Designing a nanobody against a Bet v I/major latex protein domain

The target, a Bet v I/major latex protein domain-containing protein from the BOP clade of grasses: MGRAMAVDAAAAVDDGKSSWPEVVGWDGFTAMIKIKADRQDVTIEFHAVGDNVAPDEDDHRVRIFLEHHVVAQTPVVG

The starting nanobody: QVQLVESGGGLVQAGGSLRLSCAASGRTFIIFVVGWFRQAPGKEREIVGAIDLIDGRTYYADSVRGRVTISRDYAQNTVYLQMNSLKPEDTAVYYCAATNRFDRRLLGRVEGYNYWGQGTQVTVSS

In silico complex, binder last:
Amino acid sequence: MGRAMAVDAAAAVDDGKSSWPEVVGWDGFTAMIKIKADRQDVTIEFHAVGDNVAPDEDDHRVRIFLEHHVVAQTPVVG
Amino acid sequence: QVQLVESGGGLVQAGGSLRLSCAASGRTFIIFVVGWFRQAPGKEREIVGAIDLIDGRTYYADSVRGRVTISRDYAQNTVYLQMNSLKPEDTAVYYCAATNRFDRRLLGRVEGYNYWGQGTQVTVSS
Repeated sequence: MGRAMAVDAAAAVDDGKSSWPEVVGWDGFTAMIKIKADRQDVTIEFHAVGDNVAPDEDDHRVRIFLEHHVVAQTPVVG
Repeated sequence: QVQLVESGGGLVQAGGSLRLSCAASGRTFIIFVVGWFRQAPGKEREIVGAIDLIDGRTYYADSVRGRVTISRDYAQNTVYLQMNSLKPEDTAVYYCAATNRFDRRLLGRVEGYNYWGQGTQVTVSS
């Protein structure tokens, strides 16, 4: 029987939030305010669902895909 | 996607006033900022001013300080540039531009805007 492992919740070093599932269904501007509050270093891009976007990645960008004014999918850094 | 059409340009005497309009159509819900730029013959396109569509805040270039006002029709997809006390050096093609990317560092720079109108000529005679 092994010793009880201390849960090593050496919490992940402050890597910064990179995903916002909680804002799906929010107004796009309200979601932007939340994301900027969590990550002041990112630039927000609005897109309509179905828009073609560049396939590049950017660690300081969050794309928000809207159906009209409402966030339609989870915003993520990239 | 987003189309911008400027109107209201023309010939005006020095000291006069002119109001330009920028009508936006298409998927306008994706734009954050509308900017007004101008380009005189032989010169580079330069910022005149911009309006943040989220909070209504406006920004103006020093060269037009106190002589221009940018506003929007609350119920419309139209942004206006009111120009007063016009001078011959204000003669230029005026462009409206918009962006779906909000970056304050780029508000005064052409590369910060990815939707552009075709321009409207303003000519100020002495």

The target's site spans helical Phe29, Met32 and Lys36, a strand from Thr43 to Ala48, Leu66 on another strand, and loop residues Asp51, His68 and His69. The binder approaches with all three CDR loops. Numbering is sequential along each chain, with no antibody scheme. All structures and binding changes here are computed, and none has been checked by measurement. Each round mutates the binder and compares it with the baseline, the best design so far.

Round 1. Does Ile54Leu reduce the binder's predicted affinity? Prediction: No, affinity seems steady, and the baseline stays. In CDR2, Ile54 rests against the target's Phe29 and Met32, while leucine reaches only Phe29. The side chains are equally large and similarly greasy, which may be why the exchange matters little.

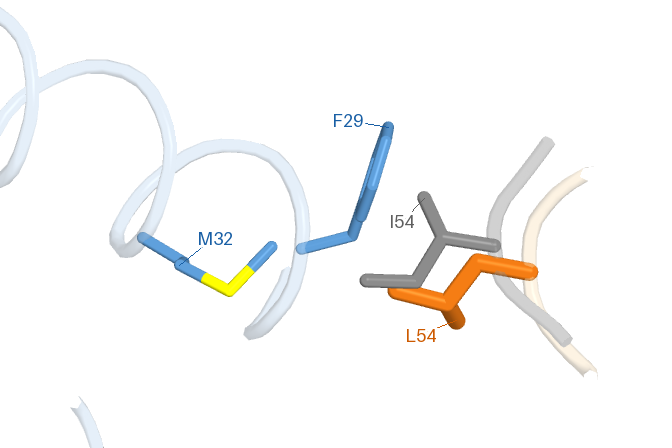
Ile54Leu beside target Phe29 and Met32, with the old side chain gray, the new one orange and the target's residues blue. Each close-up shows one of several predicted models, with close polar atoms joined by dashes; the text counts only contacts that most of the models share.

Round 2. Is Ile30Trp worth synthesizing for tighter binding? Prediction: No, it probably binds far worse and is dropped. Ile30 in CDR1 lies against the target's strand at Phe46, His47 and Ala48. With tryptophan, the binder has no reliable modelled position, suggesting that the large double ring does not fit there.

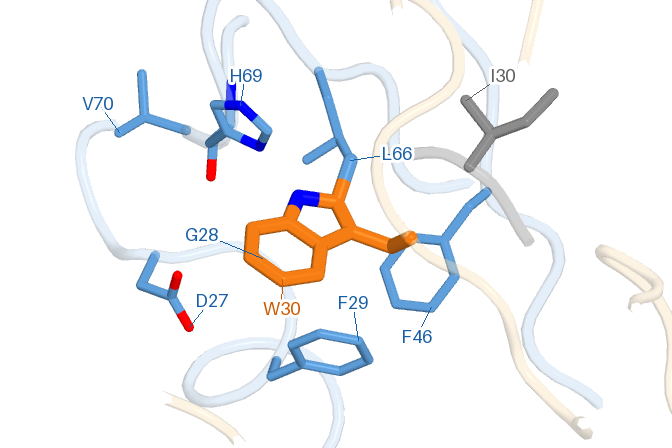
Ile30Trp with target residues including Phe29, Phe46, Leu66 and His69.

Round 3. Is Ile54Phe with Arg57Ser expected to strengthen binding? Prediction: Yes, binding is stronger, and this becomes the baseline. Phe54 touches the target's Phe29 but gives up Met32, and the binder's Arg101 loses contact with target Thr43. Position 57, also in CDR2, makes no lasting contact before or after. Pairing aromatic rings may help, but neither mutation is tested alone.

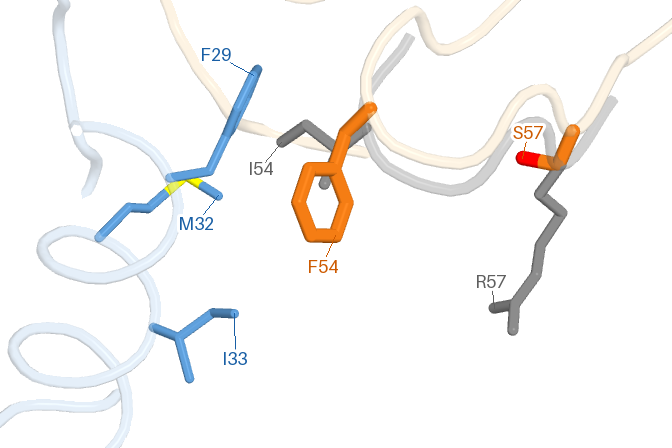
Ile54Phe and Arg57Ser with target Phe29, Met32 and Ile33.

Round 4. Is Arg27Tyr with Arg101Gln expected to keep, gain or lose binding? Prediction: It is likely to lose a great deal and is set aside. In the baseline, CDR1's Arg27 touches target Ala48 and forms a salt bridge with Asp51, while CDR3's Arg101 forms one with Glu45. The variant has no dependable placement. Removing positive charges that face acidic residues is a plausible cause, though their separate shares are unknown.

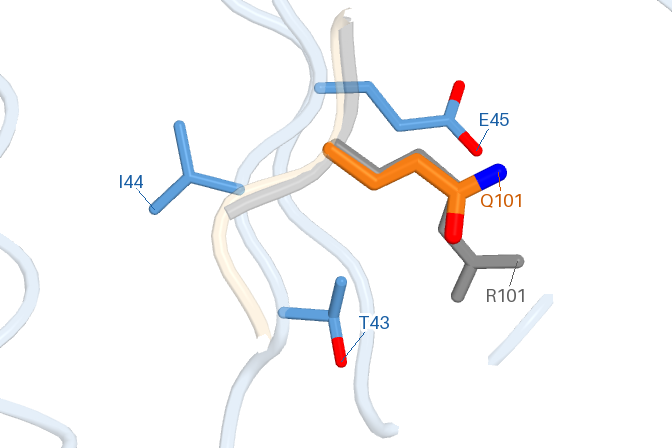
Arg101Gln beside target Thr43, Ile44 and Glu45.

Round 5. Should Phe29Leu with Phe32Tyr bind worse than the baseline? Prediction: Yes, far worse, so neither is kept. In CDR1, the binder's Phe29 sits against target Ala48, Leu66, His68 and His69, and its Phe32 against Met32 and Phe46. The variant's arrangement on the target is uncertain. Leucine may cover its patch less well than a ring, or tyrosine may push a hydroxyl into nonpolar surroundings.

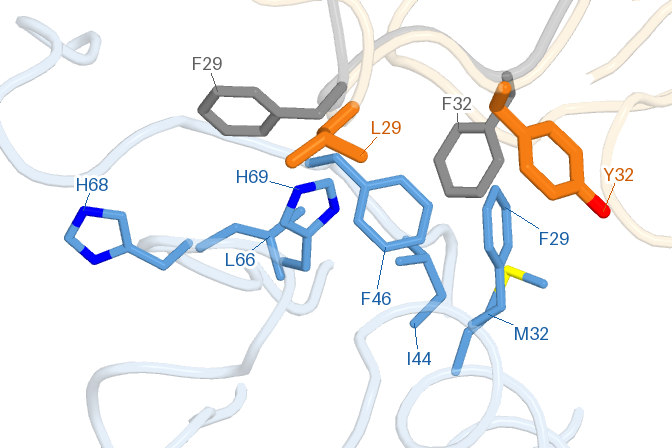
Phe29Leu and Phe32Tyr with target residues including Met32, Phe46, Leu66 and His68.

Round 6. Does Phe29Tyr with Phe32Ile reduce predicted affinity? Prediction: No, affinity seems to rise greatly, making this the baseline. Tyr29 keeps the contacts with target Ala48, Leu66, His68 and His69. Ile32 keeps Met32 and Phe46 and adds the target's Phe29, while the binder's Phe54 now reaches Met32. A smaller residue at 32 may let the loops settle closer, and tyrosine may suit the polar histidines, but the credit belongs to the pair.

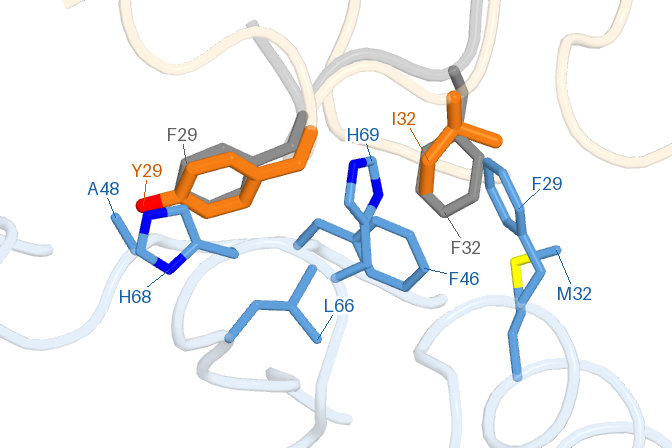
Phe29Tyr and Phe32Ile with target residues including Phe29, Met32, Phe46, His68 and His69.

Round 7. Is Ile31Leu with Phe102Ser worth making for tighter binding? Prediction: Probably not; binding looks unchanged, and the baseline stands. CDR1's Ile31 only grazes target Phe29, and leucine grazes Phe46 as well. In CDR3, Ser102 gives up the ring's contacts with target Met32 and Lys36, but keeps the backbone hydrogen bond to Ile44 and adds a bond to that residue's backbone. The binder's Ile32 also loses Met32. The new polar contact may offset the lost packing.

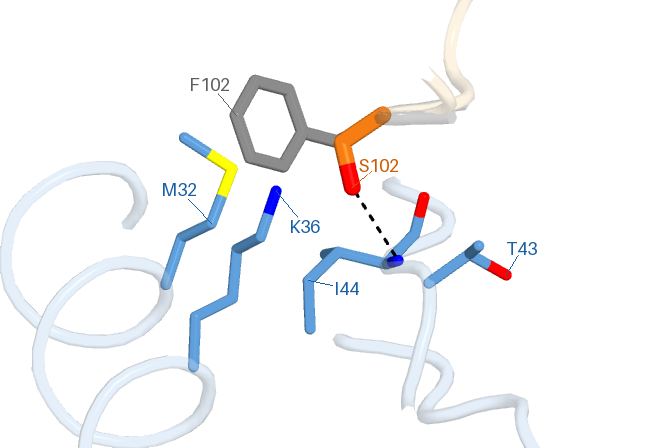
Phe102Ser beside target Met32, Lys36, Thr43 and Ile44.

Round 8. Is Tyr29Asn with Ile32Phe expected to bring stronger binding? Prediction: No, binding weakens sharply, and the pair is discarded. The modelled complex becomes unreliable, leaving no assurance of the contacts around target Leu66 and Met32. Phe32 is compatible with a defined interface in the starting design, so suspicion falls more on Asn29, which is small and polar. Restoring the bulkier residue at 32 may also contribute.

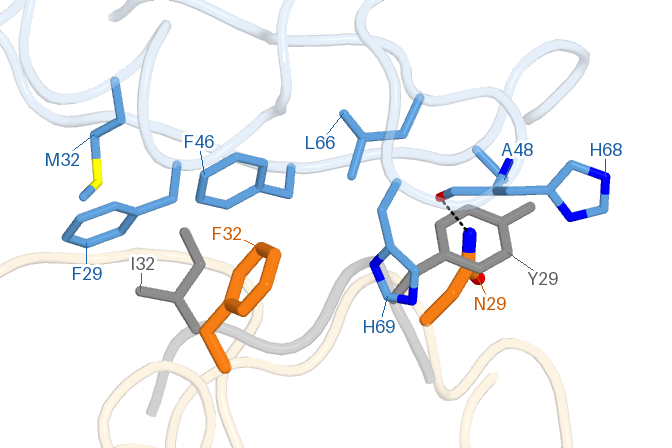
Tyr29Asn and Ile32Phe with target residues including Met32, Phe46, Leu66 and His69.

Round 9. Is Ile30Phe with Phe102Arg likely to keep, gain or lose binding? Prediction: It is likely to lose heavily and is not retained. Ile30 lines target Phe46 to Ala48, and Phe102 meets Met32, Lys36 and Ile44, but the variant cannot be placed with confidence. A ring at 30 may crowd the strand, as suspected for tryptophan, and Arg102 could be repelled by the target's Lys36.

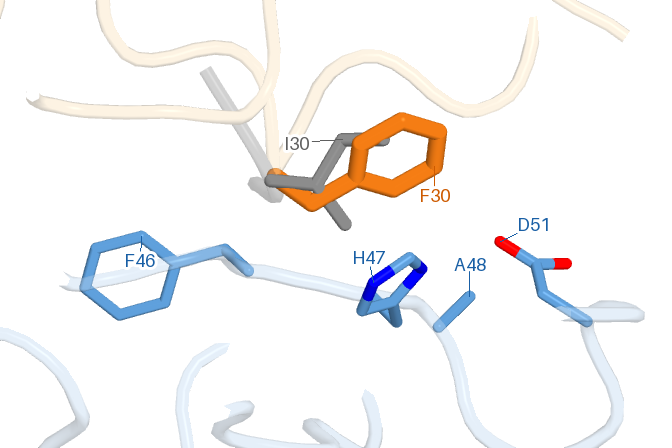
Ile30Phe beside target Phe46, His47, Ala48 and Asp51.

Round 10. Should Leu53Trp bind worse than the baseline? Prediction: Yes, worse, so leucine stays. Leu53 in CDR2 just brushes target Phe29, whereas tryptophan finds no stable contact. The binder's Ile32 also loses target Phe29, and its Phe54 loses Met32. The added bulk seems to disturb neighboring packing without supplying any of its own.

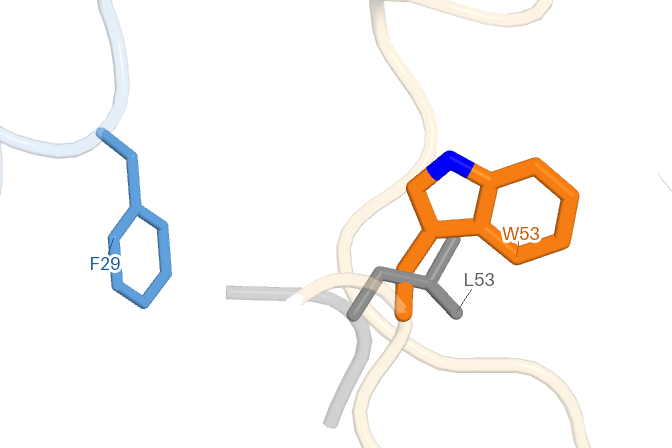
Leu53Trp near target Phe29.

Round 11. Does Leu53Val with Asn100Phe lower predicted affinity? Prediction: Yes, affinity seems to fall steeply, and the baseline holds. Val53 no longer reaches target Phe29, nor does the binder's Ile32. In CDR3, Asn100 rests against target Phe46 and hydrogen-bonds to its backbone through both main chain and side chain. Phe100 keeps the main-chain bond but lies against Glu45 and His47. Losing the amide's bond may be costly, although valine could share the blame.

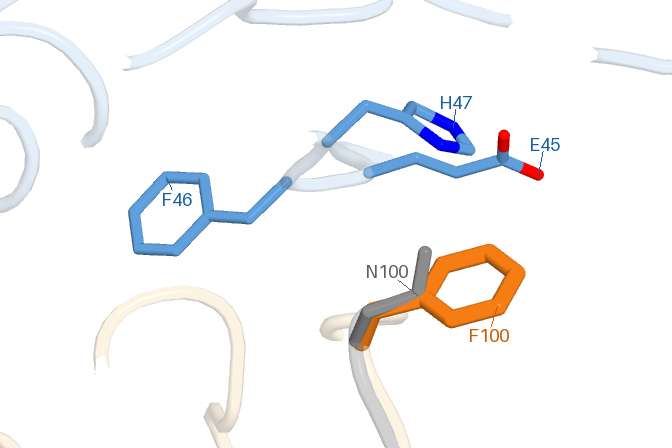
Asn100Phe beside target Glu45, Phe46 and His47.

Round 12. Is Ile32Ala worth synthesizing for a tighter binder? Prediction: Probably not; binding looks about the same, and isoleucine remains. Alanine gives up target Phe29, Met32 and Phe46, and the binder's Asn100 stops resting against Phe46. However, the binder's Phe102 gains packing with Phe29, Ile44 and Phe46. Its ring appears to take over the vacated surface, which could explain why the trimming is tolerated.

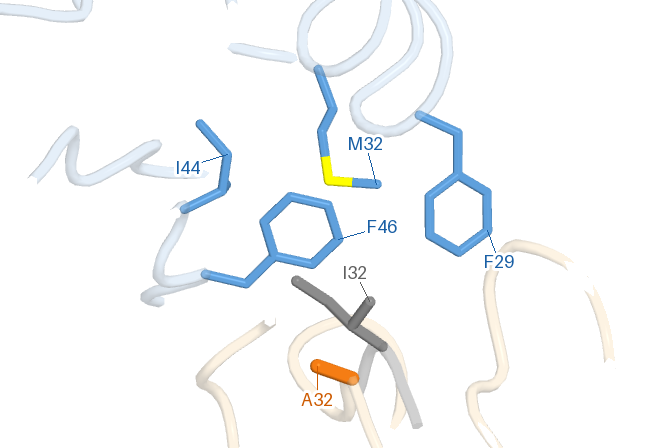
Ile32Ala with target Phe29, Met32, Ile44 and Phe46.

Round 13. Is Ile30Arg with Leu53Arg expected to bind more strongly? Prediction: No, binding is much weaker, and both are dropped. Arg30 forms a salt bridge with target Asp51 but abandons Phe46, His47 and Ala48. Arg53 lies against target Phe29, which the binder's Ile32 and Phe54 both lose. The new charge pair apparently cannot repay the hydrophobic contact lost across the two loops.

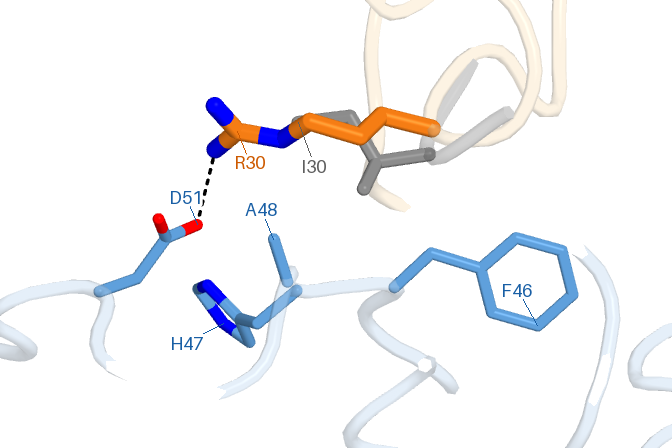
Ile30Arg with target Phe46, His47, Ala48 and Asp51.

Round 14. Is Val33Thr expected to keep, gain or lose binding? Prediction: It is likely to gain, and it becomes the baseline. Neither residue at this CDR1 position makes a lasting contact with the target. Elsewhere, the binder's Phe102 gains packing against target Ile44, and its Ile32 loses Phe29. Threonine has valine's shape with a hydroxyl replacing a methyl, so it may subtly adjust the loops, but the contacts do not clearly explain the gain.

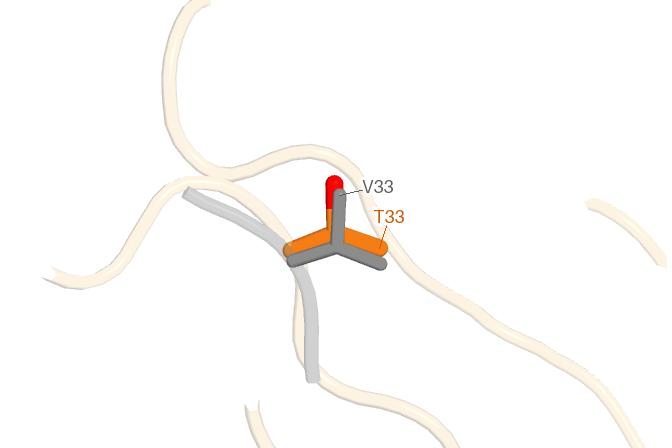
Val33Thr, with no target residue close enough to be drawn.

Round 15. Should Tyr29Ser with Phe102Asp bind worse than the baseline? Prediction: Yes, worse, so it is left behind. Ser29 hydrogen-bonds to the backbone of target His68 and still touches His69, but loses Ala48 and Leu66. Asp102 keeps Met32, Lys36 and the backbone bond to Ile44, adding a salt bridge with Lys36 while losing the packing against Ile44. The binder's Ile32 loses Met32. The polar gains seem too small to replace both aromatic rings.

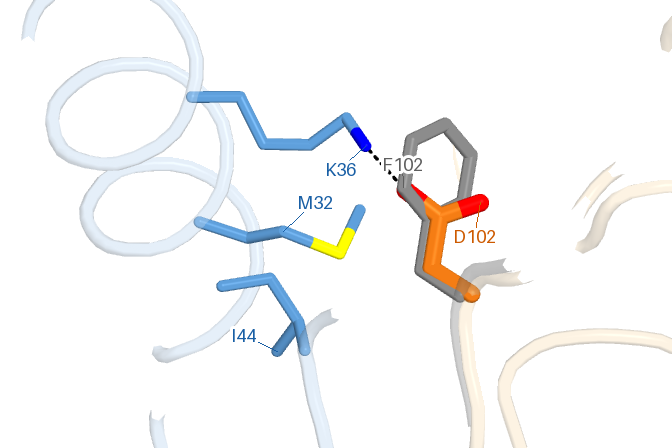
Phe102Asp beside target Met32, Lys36 and Ile44.

Round 16. Does Ile32Asn with Phe54Leu reduce predicted affinity? Prediction: Yes, affinity seems to drop greatly, and the baseline is unchanged. Asn32 lets go of target Met32 and Phe46, Leu54 keeps Phe29 but loses Met32, and the binder's Phe102 loses Lys36. Since alanine is tolerated at 32, lost contact alone is an unlikely explanation. A polar amide beside a greasy patch may be the problem, together with the missing ring at 54.

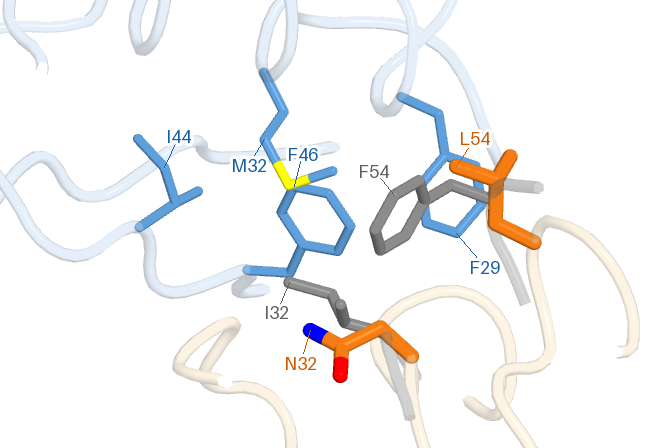
Phe54Leu and Ile32Asn with target Phe29, Met32, Ile44 and Phe46.

The best design overall comes from round 14 and carries Phe29Tyr, Phe32Ile, Val33Thr, Ile54Phe and Arg57Ser. It is predicted to bind far better than the start, with a confidently modelled interface.

Its sequence: QVQLVESGGGLVQAGGSLRLSCAASGRTYIIITVGWFRQAPGKEREIVGAIDLFDGSTYYADSVRGRVTISRDYAQNTVYLQMNSLKPEDTAVYYCAATNRFDRRLLGRVEGYNYWGQGTQVTVSS

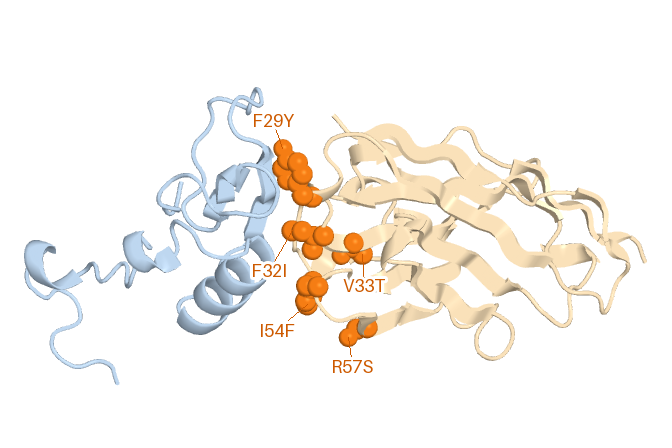
The whole final complex, with the target pale blue, the binder pale orange and the side chains that differ from the start as orange spheres.

For this target, the predictions favor hydrophobic packing supported by backbone hydrogen bonds. The binder is best served by an aromatic residue at 29, here tyrosine, against target Ala48, Leu66, His68 and His69, and by isoleucine at 30 along Phe46 to Ala48. Near the target's Phe29 and Met32, they favor a modest nonpolar residue at 32, leucine at 53 and phenylalanine at 54, with threonine at 33 helping indirectly.

In CDR3, Asn100 and Phe102 hydrogen-bond to the backbone of target Phe46 and Ile44, though serine can stand in at 102 alongside Leu31. Arg27 and Arg101, facing target Asp51 and Glu45, are best retained.

The predictions discourage tryptophan at 30 or 53. On the weaker evidence of paired mutations, they also discourage phenylalanine or arginine at 30, nonaromatic residues at 29, polar residues at 32, a ring at 100, charges at 102, and trading hydrophobic contact for a new salt bridge.